# Tuning a minibinder against an L7Ae-family protein

The starting design is an 87-residue minibinder that rests its first and third helices against a ribosomal protein L7Ae/L30e/S12e/Gadd45 domain-containing protein from Eubacteriales. All structures and binding effects described here are predicted by computation, not measured.

Target sequence: MDRETKLRGLMGLCVRARQATFGEDGCLKSIRGGGCAVLLLDSGASKATQDKYRGVCDNAGVQMALLPWGLLQDATGRSGVAMAVAPGGLAEQIRQNLPVEGKEEHGQQMKSENHGGGASVE

Starting binder: QYYTYEEAVEVVEEAVDLYEELFPDIDPFHRRLFRRFRRQRRRALRRIRRYYGEEEELSEIVEEFIEIFLAFMDEEEEEYRRRYRRR

Co-folded model of the target and the binder:
Amino acid sequence: MDRETKLRGLMGLCVRARQATFGEDGCLKSIRGGGCAVLLLDSGASKATQDKYRGVCDNAGVQMALLPWGLLQDATGRSGVAMAVAPGGLAEQIRQNLPVEGKEEHGQQMKSENHGGGASVE
Amino acid sequence: QYYTYEEAVEVVEEAVDLYEELFPDIDPFHRRLFRRFRRQRRRALRRIRRYYGEEEELSEIVEEFIEIFLAFMDEEEEEYRRRYRRR
């Protein structure tokens, strides 16, 4: 079974089941207000948009995931670049089927930043 | 967040379609569990028809059905892990 096919189906079901929020204002309110378990963002979104959502998500402790270009529109039929998924079992299933590279590679970035301590005690 | 009759039916049917796509009917465990899931589909659709026009009740039915769908998915995945993860 293909994880992308499963992810696509789960996203479509989220829309039908009213577990998805679209639109910048709605997504930001959802993230800040605790109504977003995971924010899905099209990788074709501009750098400015990606940085904005990353900052808001980091600040709120909400997971952000970049999706392959066009997958969000293909799965949902919506033209927006961002989808906030409400907490619940559908969100957990979506998390389990996100692109793999985002999970493993990214505990490592912290090492480089902590090395900035070359000028300090570390 | 209220559902019309058509929207509630669509959620139920889309969940059933996704279930069939994810867990093809290829062994006795899956077949038995899917028969149980289809019974839940029939019950949900009957309730949706009964409460036609009652959008708050339809929303409750849809939410309950999503929970049922997720529970069946968990049971399918737990059995798959039990049988095959040990390899």

At the hydrophobic center, binder A15, I66 and F69 gather around target L13. Along the edges, binder E7 forms a salt bridge with target R18, binder E10 and E14 with target R16, and binder E77 with target K6.

Each round mutates the running best, initially this design. Residues belong to the binder unless marked as the target's.

## 1. What do V to N at position 11, L to F at 22 and I to L at 66 do?

Result: The variant ranks far worse. Originally, V11 touches target R16 and A17, L22 meets target K6, and I66 sits against target L13, A17 and L90. The variant cannot be placed reliably, and the mutations' separate effects are unknown.

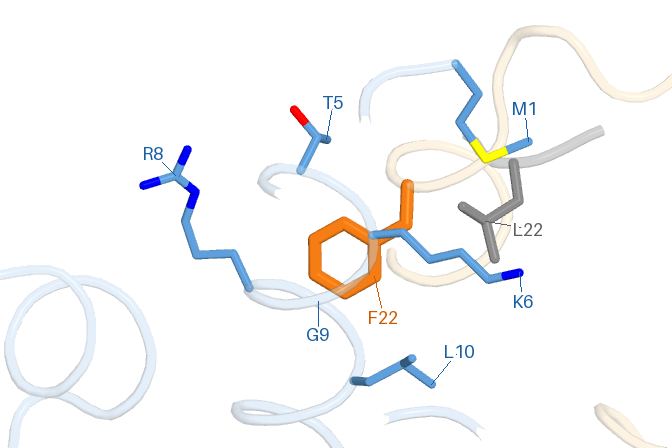
L to F at position 22, overlaid on the earlier pose near target T5, K6 and G9, with the old side chain gray, the new one orange and target residues blue. The close-ups each come from a single predicted structure, whose polar contacts are dashed; the text follows the consensus of the predictions, so the two can differ.

## 2. Does Q to H at position 1 matter?

Result: The ranking is essentially unchanged, so Q1 stays. Either loop residue only grazes target R18. Elsewhere, E14 loses its salt bridge to target R16 and I66 its contact with target A17, at no evident cost.

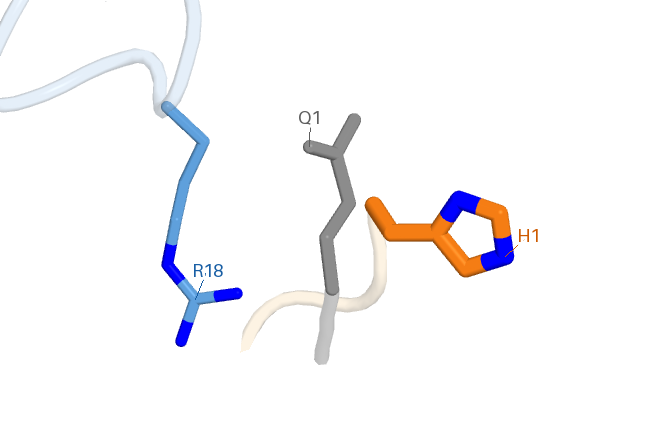
Q to H at position 1, beside target R18.

## 3. How does L to Y at position 70 fare?

Result: It ranks worse. L70 lies against target G89 and L90, while the tyrosine variant has no dependable pose. Glycine lets a neighboring helix come close, perhaps leaving too little room for a ring.

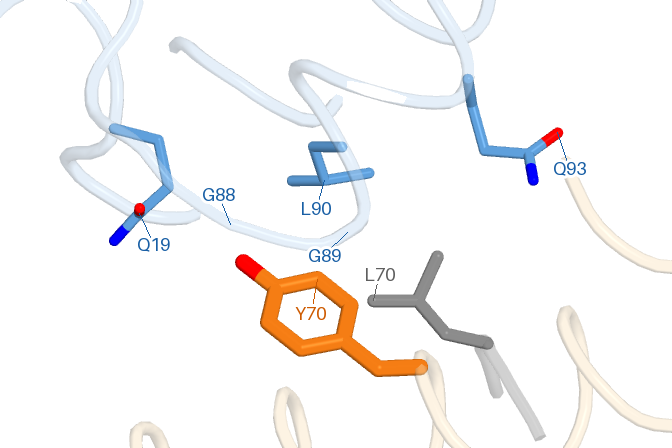
L to Y at position 70, near target G89, L90 and Q93.

## 4. What about E to N at position 14, I to M at 66 and M to T at 73?

Result: Together they rank worse. The mutations remove the charge facing target R16, reshape a central hydrophobic residue and shorten the side chain touching target Q93. With the new placement uncertain, contacts cannot say which matters.

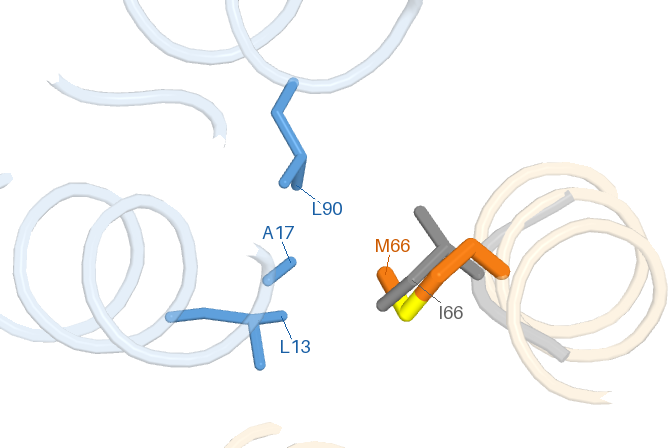
I to M at position 66, near target L13, A17 and L90.

## 5. What follows from L to F at position 22, I to V at 66 and F to N at 69?

Result: This design ranks far worse. I66 and F69 both cover target L13, so smaller or more polar replacements plausibly weaken the predicted interface. No trustworthy pose is available to check that.

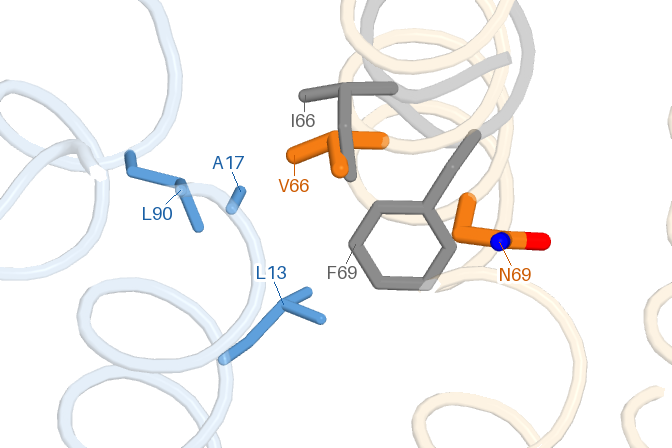
I to V at position 66 and F to N at 69, near target L13, A17 and L90.

## 6. How do Q to N at position 1 and M to F at 73 compare?

Result: The pair ranks better and becomes the running best. N1 still only brushes target R18, but F73 keeps methionine's contact with target Q93 and also reaches target K6. Elsewhere, D74 gains a hydrogen bond to target Q93, L22 meets target T5, and E77 settles against target K6. A ring spanning two target helices is the likelier explanation, though neither mutation is tested alone.

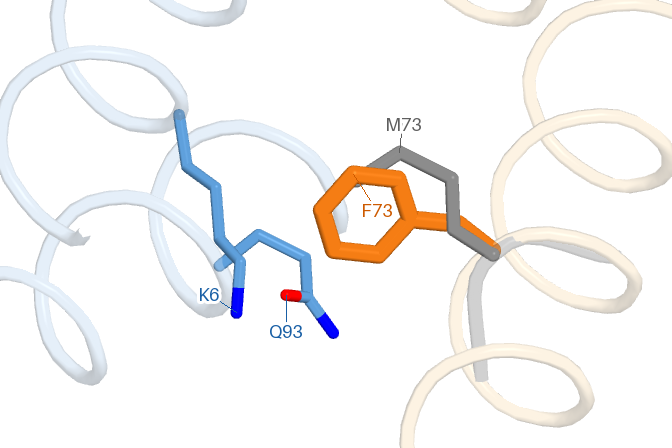
M to F at position 73 near target K6 and Q93, with the old binder overlaid on the new pose.

## 7. What happens with Y to L at position 3, L to D at 58 and F to V at 73?

Result: The combination ranks far worse, and its placement is unresolved. It removes the Y3 ring from target A17 and R18, and the F73 ring from target K6 and Q93. L58 has no consistent target contact, but aspartate there could disturb the binder's own helix.

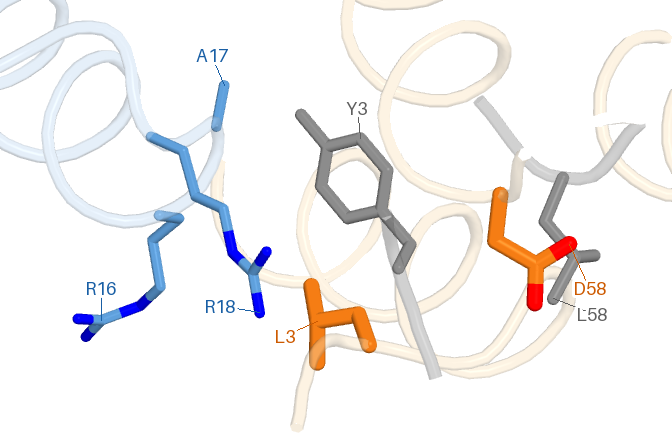
Y to L at position 3 and L to D at 58, overlaid on the earlier pose with target R16, A17 and R18.

## 8. Where do L to F at position 18 and F to M at 73 lead?

Result: They rank worse. Where L18 touches target G9, F18 also reaches target K6, L10 and L13. However, position 73 and E77 lose packing against target K6, L22 leaves target T5, and Y80 leaves target M1. Extra contact at one position need not improve the whole interface.

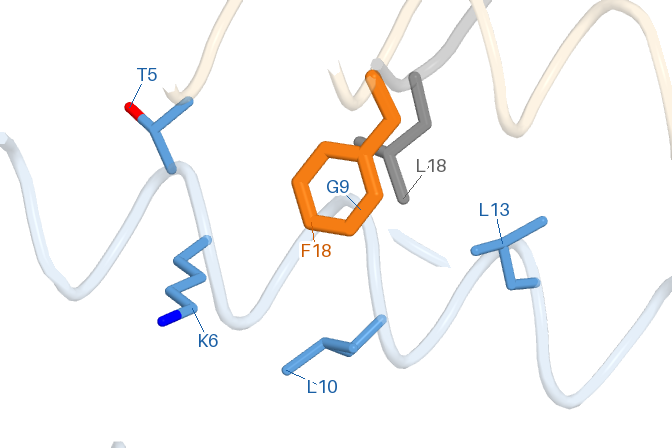
L to F at position 18, near target K6, G9, L10 and L13.

## 9. What comes of Y to Q at position 2, L to Y at 18 and E to F at 77?

Result: This set ranks far worse, with no reliable pose. Phenylalanine cannot replace E77's salt bridge to target K6, and tyrosine may crowd target G9. Y2 bonds to target R18 through its own backbone, which glutamine could also do.

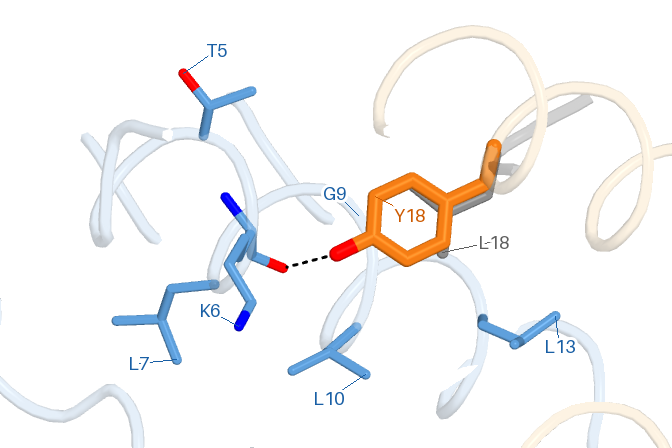
L to Y at position 18, near target K6, G9, L10 and L13.

## 10. How about E to D at position 14, L to W at 22 and F to Y at 73?

Result: The design ranks worse. D14 preserves the salt bridge to target R16. W22 gives up target T5 but spreads over target M1, K6, G9 and L10. Meanwhile, Y73 and E77 no longer nestle against target K6, and Y80 loses target M1. Tryptophan may displace its neighbors, though the other mutations could also be responsible.

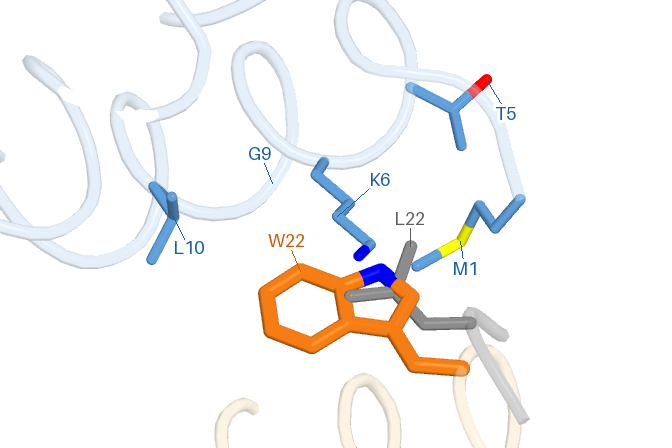
L to W at position 22, near target M1, K6, G9 and L10.

## 11. What is the effect of I to Y at position 66 and R to W at 82?

Result: The pair ranks far worse and cannot be positioned with confidence. I66 fits against target L13 and L90, whereas R82 makes no lasting contact. Crowding at the center is a reasonable guess, but it is untested alone.

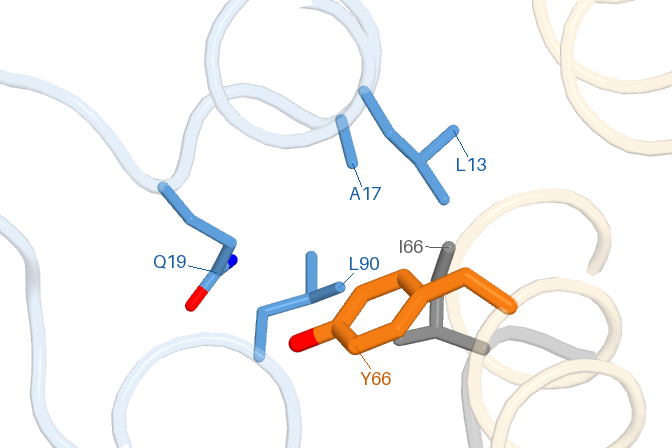
I to Y at position 66, near target L13, A17 and L90.

## 12. What does E to Y at position 14 do?

Result: It ranks far better and is carried forward. Glutamate lies along target R16 and forms a salt bridge with it. Tyrosine gives up that charge pairing, but rests on target G12, L13 and R16 and hydrogen-bonds to the backbone of target G9. F73 also gains target L10, while V11 loses target A17 and Y80 loses target M1.

The target's glycines probably leave a flat, exposed stretch of helix, which a ring can cover while its hydroxyl reaches the backbone.

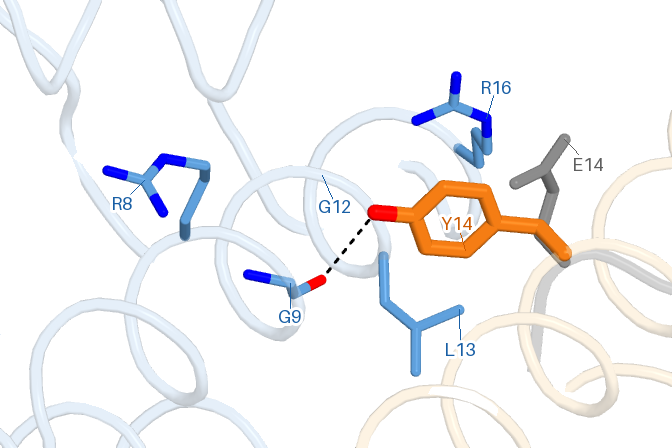
E to Y at position 14, near target G9, G12, L13 and R16.

## 13. How do E to Y at position 21, F to Y at 23 and D to N at 74 fare?

Result: The trio ranks better and joins the running best. Y21 leans on target T5, which glutamate only skims. Y23 makes a new, faint contact with target K6, and N74 retains the hydrogen bond to target Q93. Added packing at the rim may explain the gain, but the credit cannot be divided.

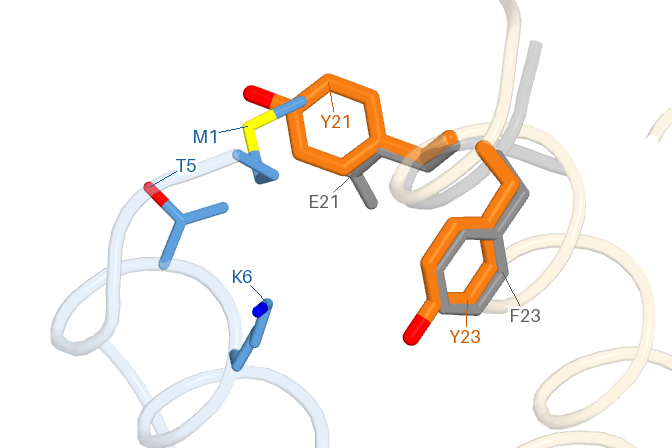
E to Y at position 21 and F to Y at 23, near target M1, T5 and K6.

## 14. What happens with E to Q at position 7 and Y to Q at 14?

Result: This variant ranks far worse. Q7 replaces the salt bridge to target R18 with a hydrogen bond. Q14 still touches target L13 and R16, but loses target G12 and the bond to target G9. That fits the value of tyrosine in round 12, although the lost charge may contribute.

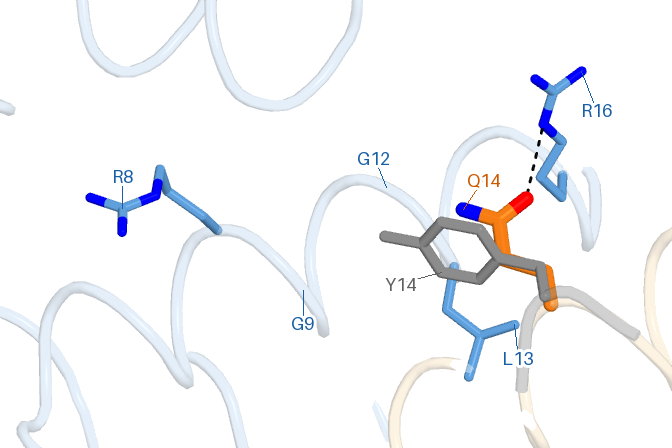
Y to Q at position 14, near target G9, G12, L13 and R16.

## 15. Does Y to Q at position 2 matter on its own?

Result: It ranks about the same, and Y2 stays. Both residues bond to target R18 through the binder's backbone, so the side chain appears to matter little. This suggests that round 9's drop comes from its other mutations.

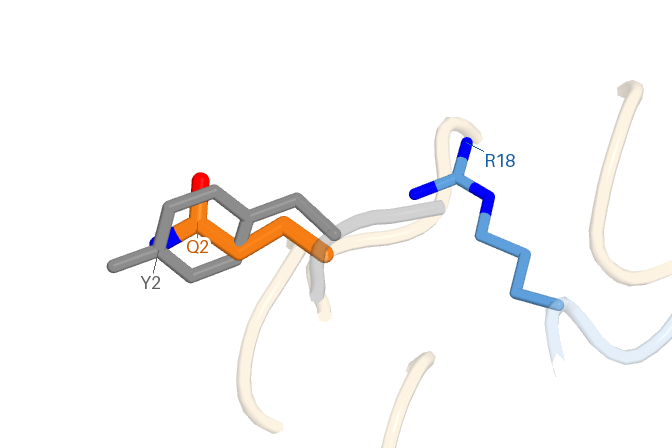
Y to Q at position 2, beside target R18.

## 16. What about E to I at position 10 and F to N at 69?

Result: These rank far worse, leaving the pose uncertain. Isoleucine cannot form E10's salt bridge to target R16, and asparagine removes the ring covering target L13. Either loss could matter, and N69 also appears in round 5's drop.

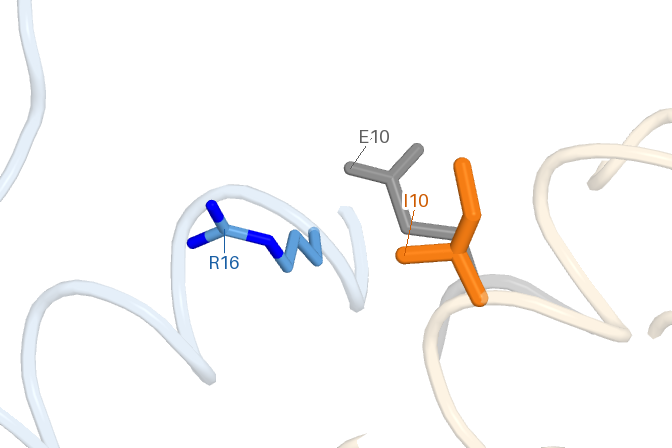
E to I at position 10, overlaid on the earlier pose beside target R16.

## The overall best design

The design from round 13 ranks far better than the start, and its interface is predicted with confidence. It carries Q to N at position 1, E to Y at 14, E to Y at 21, F to Y at 23, M to F at 73 and D to N at 74.

Final binder: NYYTYEEAVEVVEYAVDLYEYLYPDIDPFHRRLFRRFRRQRRRALRRIRRYYGEEEELSEIVEEFIEIFLAFFNEEEEEYRRRYRRR

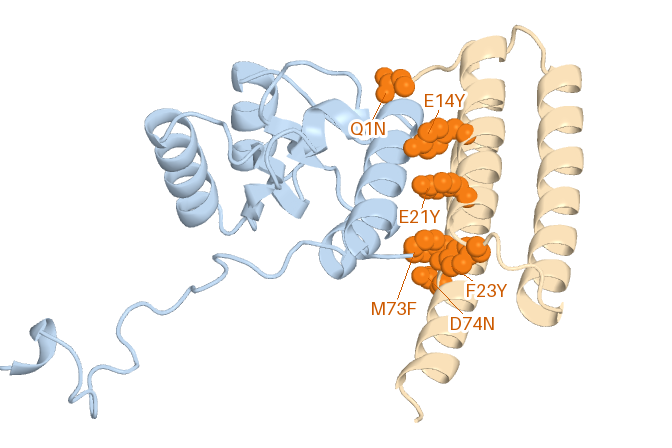
The final complex, with the target pale blue, the binder pale orange and side chains that differ from the start as orange spheres.

## What this target wants from a binder

The predictions most clearly favor tyrosine at position 14, covering target G12, L13 and R16 while bonding to the backbone of target G9. They also favor a snug hydrophobic center: A15, I66 and F69 around target L13, L18 against target G9, and L70 against target G89 and L90. F73 beside target L10 and Q93, and Y21 on target T5, appear useful, though their support comes from combined mutations.

Around that center, the best model pairs acidic E7, E10 and E77 with target R18, R16 and K6, respectively. Y3 bonds to the backbone of target A17, and N74 to target Q93. Positions 1 and 2 tolerate the single mutations tried.

The predictions disfavor tyrosine at position 70. Less directly, they argue against replacing I66, making position 69 small and polar, removing the acids at 7, 10 and 77, or placing large rings at 18 and 22, even when those rings touch more of the target.